Student: The target is a TumE family toxin-antitoxin protein from Bacillaceae: MIQNATNFTVIQLEFGDVILDIRDGDGSGRTSTGLTQRKLIKLIDGSYIRIREHLSKSSEIDLYFYDWFGPDGKELLKFHSENHDEDKRYQTKTEPFHIHIPEELRLSSMTRLPNYNHRDLYGILEFVRLHLTLIQIYR

The starting nanobody, numbered sequentially, is: QVQLQESGGGLVQAGGSLRLSCAASGNLSSDRNSGWYRQAPGKEREFVAGISPRRANYADSVKGRFTISRDNAKNTVYLQMNSLKPEDTAVYYCAARDKPKGETYWGQGTQVTVSS

Computed backbone of the complex, before any changes:
Amino acid sequence: MIQNATNFTVIQLEFGDVILDIRDGDGSGRTSTGLTQRKLIKLIDGSYIRIREHLSKSSEIDLYFYDWFGPDGKELLKFHSENHDEDKRYQTKTEPFHIHIPEELRLSSMTRLPNYNHRDLYGILEFVRLHLTLIQIYR
Amino acid sequence: QVQLQESGGGLVQAGGSLRLSCAASGNLSSDRNSGWYRQAPGKEREFVAGISPRRANYADSVKGRFTISRDNAKNTVYLQMNSLKPEDTAVYYCAARDKPKGETYWGQGTQVTVSS
């Protein structure tokens, strides 16, 4: 699957109902460089998504890391596309696409889940928006 | 075919106010997301304000000074800019996201210049 580098201007407009801010960089002072996009998306509930996209020379995504954290900095979910071809213990049915879950939510020793439907940032943000909507309803 | 036309830009002294308008022609959904972006010389285009059916949101640099609003009867989105600063000088662009089509439309831009 070929995915172009994310257009964060469109992301901010499309998901403006749940996004407070999109900043360049990963919060450590490092910003996007060369063929690497680094962004931080702040969400209305105080949670945030750390974004890293490694790009080919034609501005296509070779590898991404989209990490979602709660307001306290605790990991919620991580959506990655890193390859584990050489180690079957870490492979899922949807390689290279997988989801990391927090240690306290793991069922047994499984550290990764297959990622059937949330493989680009739009799909991930649709999922996040649904979650934030449900929390708002049940407060 | 959707077209967006900004108006209301111009020259104003610091501390002054301007109201930008973005009129849409063509077939845009009333539940669209709309927004204002700006680009100063030598800088990247940046988000200023957005409005959806549920809420408005603002960049930190304009919060409390700028207000975005929508008049669905006129198919127009506004940006009220108060307490203007020289740092607000930029070309202001209107944008709209047509959710059913998955398309984003942009206006041509209107210049806002804030003199000290």

Tutor: Every structure and mutational effect here is inferred from computer predictions, not measured.

Student: Does R55S/A96S bind more tightly than the starting design, our first reference?

Tutor: No, far less tightly, by prediction. Arg55 in CDR2 hydrogen-bonds to the backbone of target Gly16 and rests against Asp17, while Ala96 in CDR3 grazes target Leu13. Serine may be too short to replace arginine, but the mutant has no reliable pose to check.

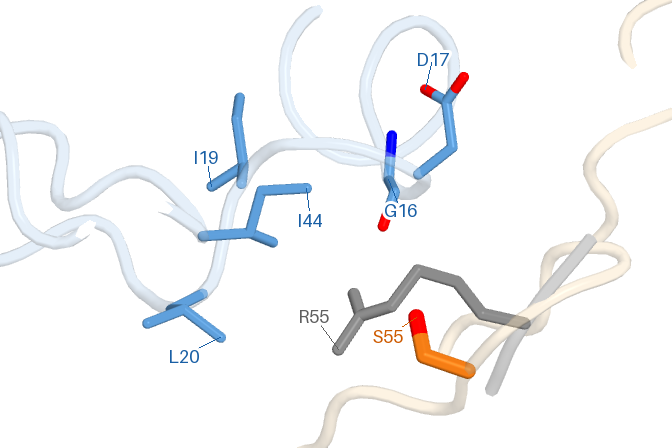
R55S near target Gly16 and Asp17, with the old side chain gray, the new one orange and target residues blue. These views use one predicted model apiece and draw its polar contacts as dashes; the text counts only contacts that most of the models share.

Student: Is G35P/R97H a downgrade?

Tutor: Yes, a large predicted one, with no dependable pose. Arg97 in CDR3 lies against target Val10, Leu13 and Glu14, forming a salt bridge with the last. Gly35 in CDR1 skims Leu13. Proline could distort the backbone there, though the two effects can't be separated.

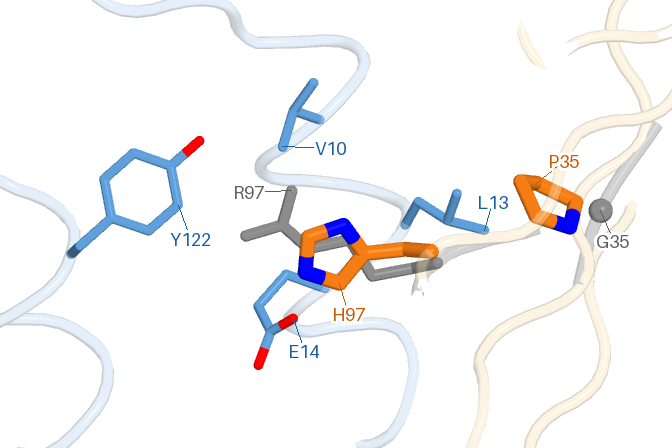
G35P/R97H laid onto the reference pose, near target Leu13 and Glu14.

Student: Would R97N/T104S bind weaker or stronger?

Tutor: Probably neither; the predictions are roughly equal, so the reference stays. Asn97 still touches target Leu13 and Glu14 without the salt bridge, suggesting that charge pair is dispensable. CDR3's Ser104, like threonine, only brushes target Val10 and Leu13.

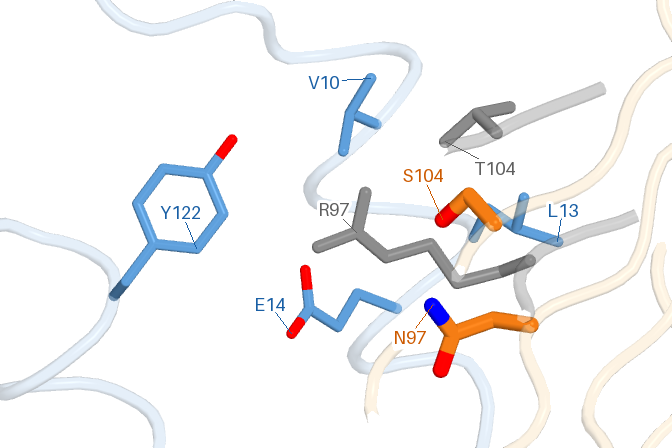
R97N/T104S near target Val10, Leu13 and Glu14.

Student: Does N57F tighten binding?

Tutor: No, it is predicted to loosen it. Asn57 in CDR2 sits lightly against target Gln12, Gly16, Ile19 and Leu20. A phenyl ring may crowd that spot, but the mutant's placement is uncertain.

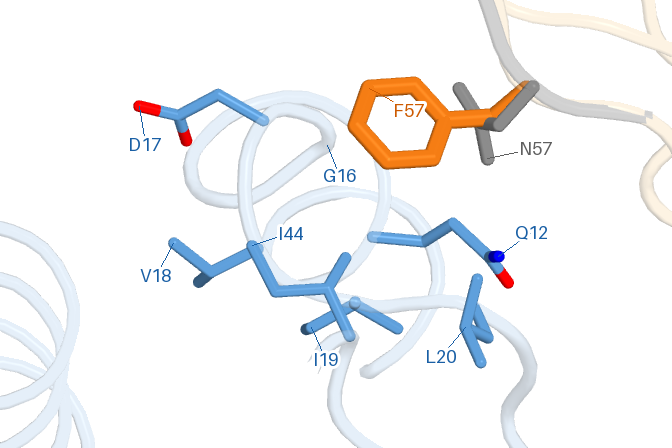
N57F laid onto the reference pose, near target Gln12, Gly16, Ile19 and Leu20.

Student: Should G35Y/K99R count as a downgrade?

Tutor: Yes, a steep one in the model, with no trustworthy pose. Lys99 in CDR3 only grazes target Glu14. Both replacements for Gly35 appear in failing pairs, hinting at little room beside target Leu13.

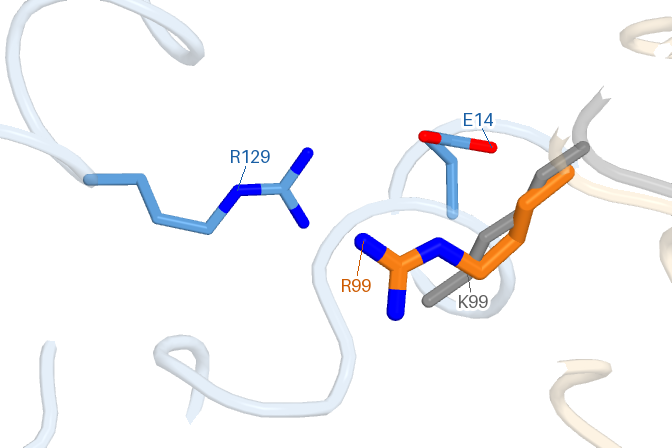
K99R laid onto the reference pose, near target Glu14 and Arg129.

Student: Is Y58R/T104G weaker or stronger?

Tutor: Weaker, most likely, and no convincing pose is predicted. Tyr58 in CDR2 just reaches target Leu20, and Thr104 just reaches target Val10 and Leu13. Such faint contacts don't explain the loss.

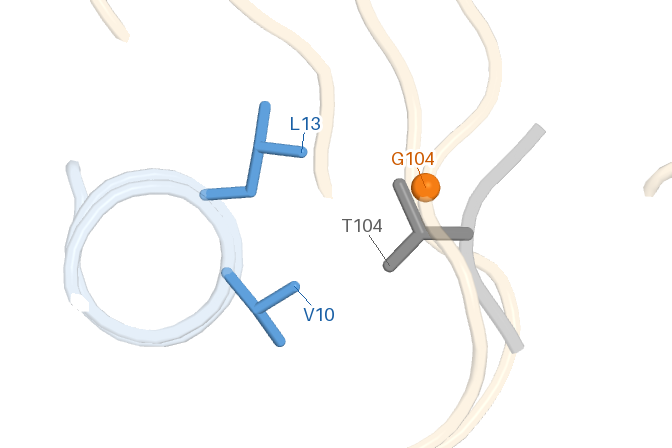
T104G near target Val10 and Leu13.

Student: Does S34T/R55Y bind more tightly?

Tutor: No, the model has it binding far less tightly, with no settled pose. Ser34 in CDR1 hardly meets target Leu13. A rigid tyrosine may be unable to copy Arg55's bond to the target backbone, though threonine could share the blame.

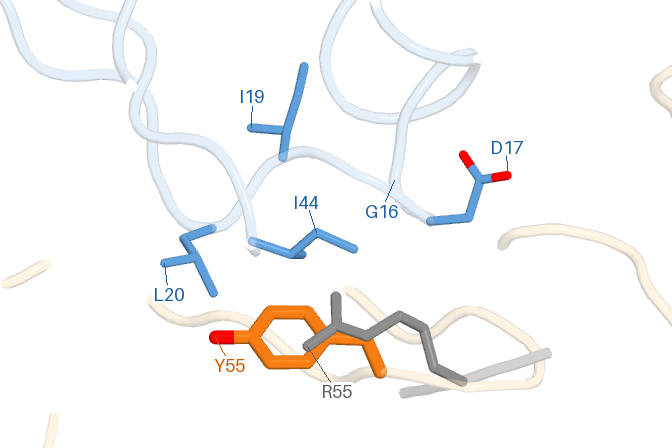
R55Y near target Gly16, Asp17 and Ile19.

Student: Is S34M/R97Y a downgrade?

Tutor: No, a predicted upgrade, and the new reference. Tyr97 gives up the salt bridge but lies against target Leu13 and Glu14, while Met34 remains peripheral. Elsewhere, the binder's Tyr37 gains contact with Leu13, Ser52 with Asp17 and Arg55 with Ile44, although Trp106 leaves Thr9. The fit may be snugger, but neither mutation can be credited alone.

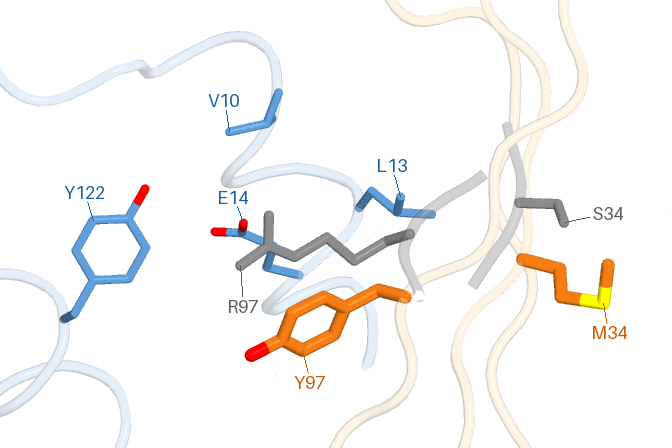
S34M/R97Y near target Leu13 and Glu14.

Student: Would Y97N/K99R be weaker or stronger than that?

Tutor: Weaker, the model suggests. Asn97 hydrogen-bonds to target Glu14 but lacks the ring's packing. Lys99 forms a salt bridge with target Asp17 in the reference, and Arg99 loses it despite keeping the charge. New salt bridges elsewhere apparently don't compensate.

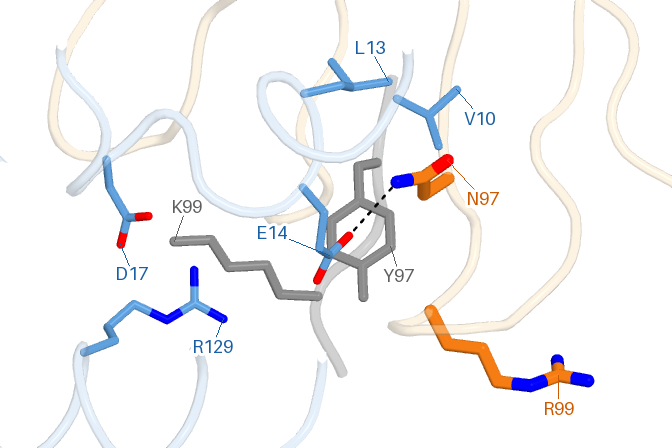
Y97N/K99R near target Leu13, Glu14 and Asp17.

Student: Does G102R bind more tightly?

Tutor: Yes, more tightly by prediction, so it becomes the reference. Gly102 in CDR3 has no lasting target contact, whereas arginine reaches Glu126 on a target helix and forms a salt bridge. This mutation comes alone, so the gain is its own, probably through that charge pairing.

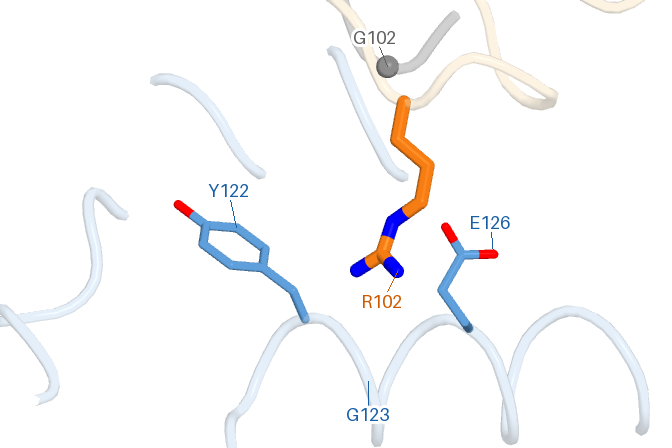
G102R near target Tyr122 and Glu126.

Student: Is Y97H/E103Q a step down?

Tutor: No, a predicted step up, and we carry both forward. His97 keeps the packing on target Leu13 and Glu14, and also touches and hydrogen-bonds to Tyr122, while the binder's Thr104 loses a bond to Glu14. CDR3 residue 103 makes no steady contact either way. The compact, polar ring is a plausible cause, but removing a negative charge might also help.

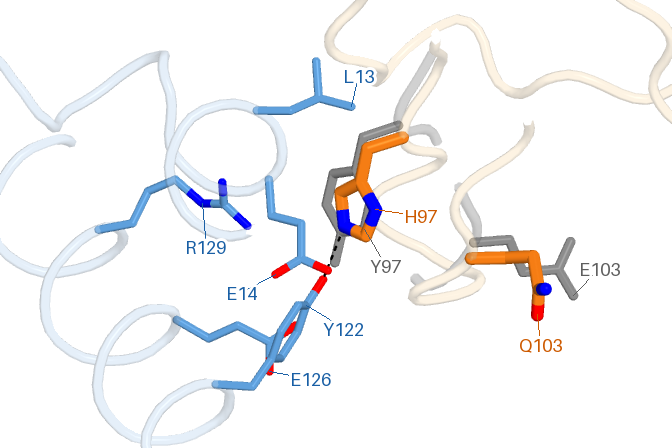
Y97H/E103Q near target Leu13, Glu14 and Tyr122.

Student: Would A95L weaken or strengthen binding?

Tutor: Weaken it greatly, the model says. Ala95, at the base of CDR3, grazes target Leu13, and leucine presses against it. But the binder's Tyr37 loses Leu13, Ser52 loses Asp17, and Arg55 loses its bond to Ile19's backbone. The extra bulk seems to displace better contacts.

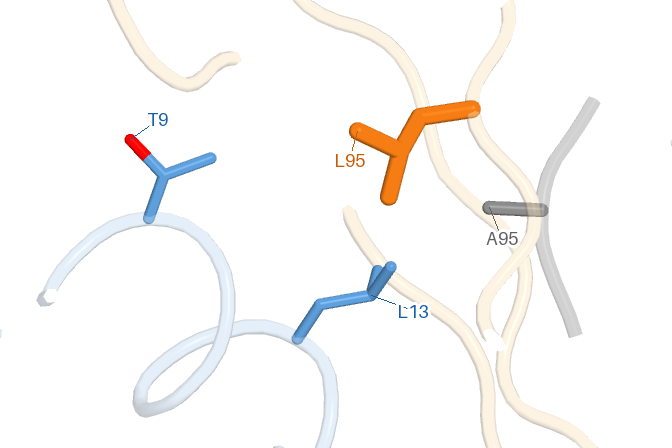
A95L near target Thr9 and Leu13.

Student: Does M34Y/R55L bind more tightly?

Tutor: No, less tightly in the prediction. Leucine's side chain cannot make Arg55's hydrogen bonds to the backbone of target Gly16 and Ile19, and only skims that loop. Tyr34 stays marginal, like methionine, and the binder's Asn33 stops packing against Leu13.

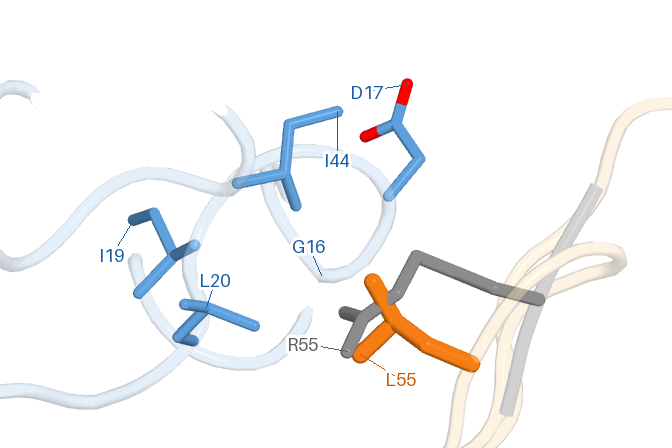
R55L near target Gly16, Asp17, Ile19 and Ile44.

Student: Is A95R/R102Y a downgrade?

Tutor: Yes, a severe predicted one, without a credible pose. Arg102 rests on target Tyr122 and pairs with Glu126, a salt bridge tyrosine cannot form. Arg95 also puts bulk and charge beside hydrophobic Leu13. Either could hurt.

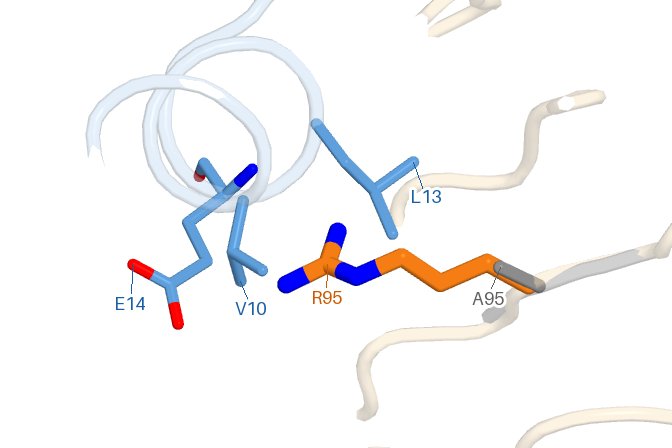
A95R laid onto the reference pose, near target Val10, Leu13 and Glu14.

Student: Would M34F/R55Q be weaker or stronger?

Tutor: Probably neither; it is modelled as about equal, and the reference stands. Gln55 packs less but keeps the bonds to the backbone of target Gly16 and Ile19, while the binder's Arg54 picks up Ile44 and Gln136. Phe34 only brushes Leu13. Position 55 seems to need a long, flexible hydrogen-bond donor more than a charge.

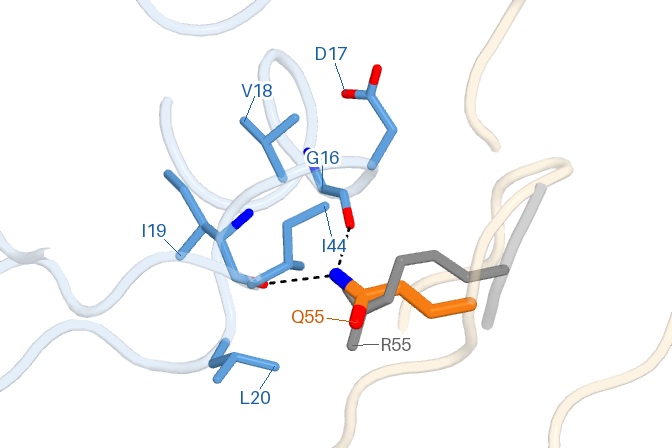
R55Q near target Gly16, Asp17 and Ile19.

Student: Does H97M/R102I bind more tightly?

Tutor: No, much less tightly, as computed. Met97 covers target Val10, Leu13 and Glu14 but loses Tyr122, and Ile102 holds neither Tyr122 nor Glu126. The binder's Lys99 also loses its salt bridge to Asp17. Hydrophobic contact seems a poor substitute for these polar links.

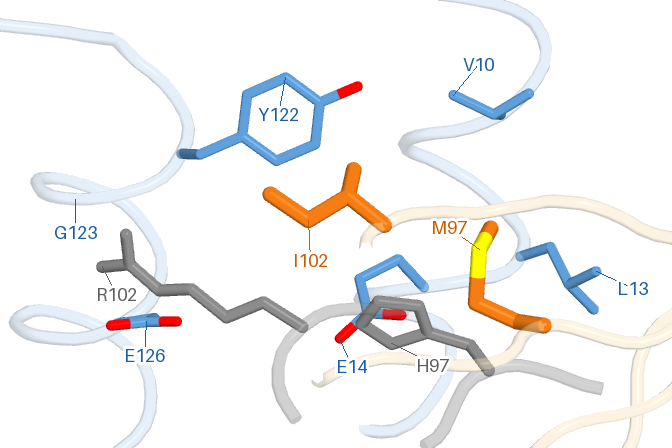
H97M/R102I near target Leu13, Glu14, Tyr122 and Glu126.

Student: Should R54S/T104Y be considered a downgrade?

Tutor: Yes, a large predicted one. In CDR2, Arg54's light touch on target Thr133 and Gln136 gives way to Ser54's on Asp17. Tyr104 settles against target Val10 and hydrogen-bonds to Glu14, but the binder's His97 loses Tyr122, perhaps because the big ring shifts CDR3.

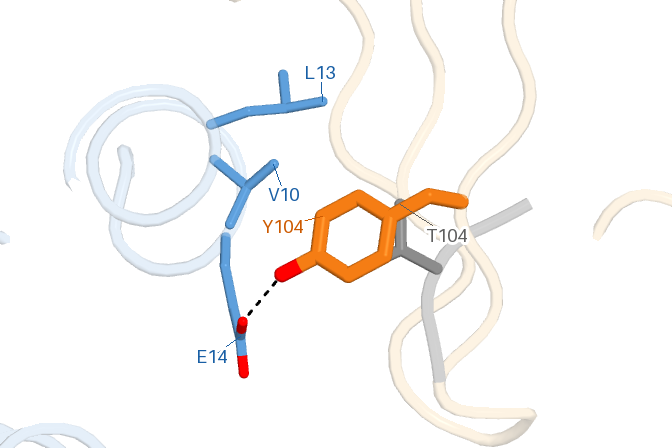
T104Y near target Val10, Leu13 and Glu14.

Student: Which design is best overall?

Tutor: The one carrying S34M/R97H/G102R/E103Q, predicted to bind far better than the start, with a confidently modelled interface: QVQLQESGGGLVQAGGSLRLSCAASGNLSSDRNMGWYRQAPGKEREFVAGISPRRANYADSVKGRFTISRDNAKNTVYLQMNSLKPEDTAVYYCAAHDKPKRQTYWGQGTQVTVSS

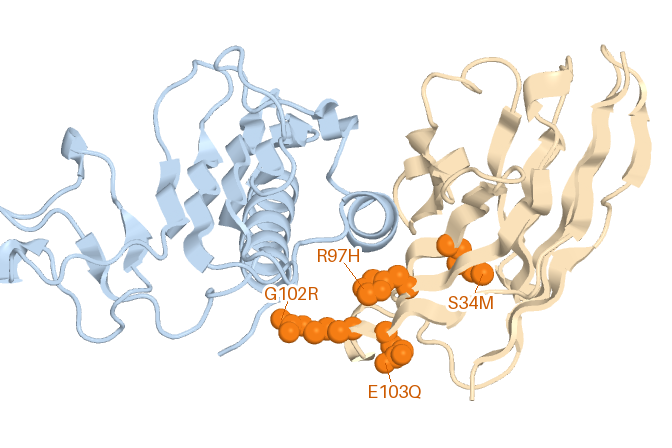
The final complex, with the target pale blue, the binder pale orange and side chains that differ from the start as orange spheres.

Student: What does this target want from a binder?

Tutor: The predictions favor covering the target helix from Thr9 to Glu14, the loop after it, and the helix bearing Tyr122 and Glu126. On the first helix, the binder's Asn33 and framework Tyr37 bond to the backbone and pack on Leu13, while framework Phe47 rests on Gln12. These were never varied.

At the loop, the predictions favor arginine or glutamine at binder position 55 for the Gly16 and Ile19 backbone, with Lys99 opposite Asp17. They favor a ring at 97, with histidine also reaching Tyr122, and arginine at 102 to pair with Glu126.

They disfavor bulk at 57 and 95 and, less certainly because those mutations come in pairs, replacing Gly35, a large ring at 104, or losing the polar links at 55, 97 and 102. An added contact seems to help only if the established ones survive.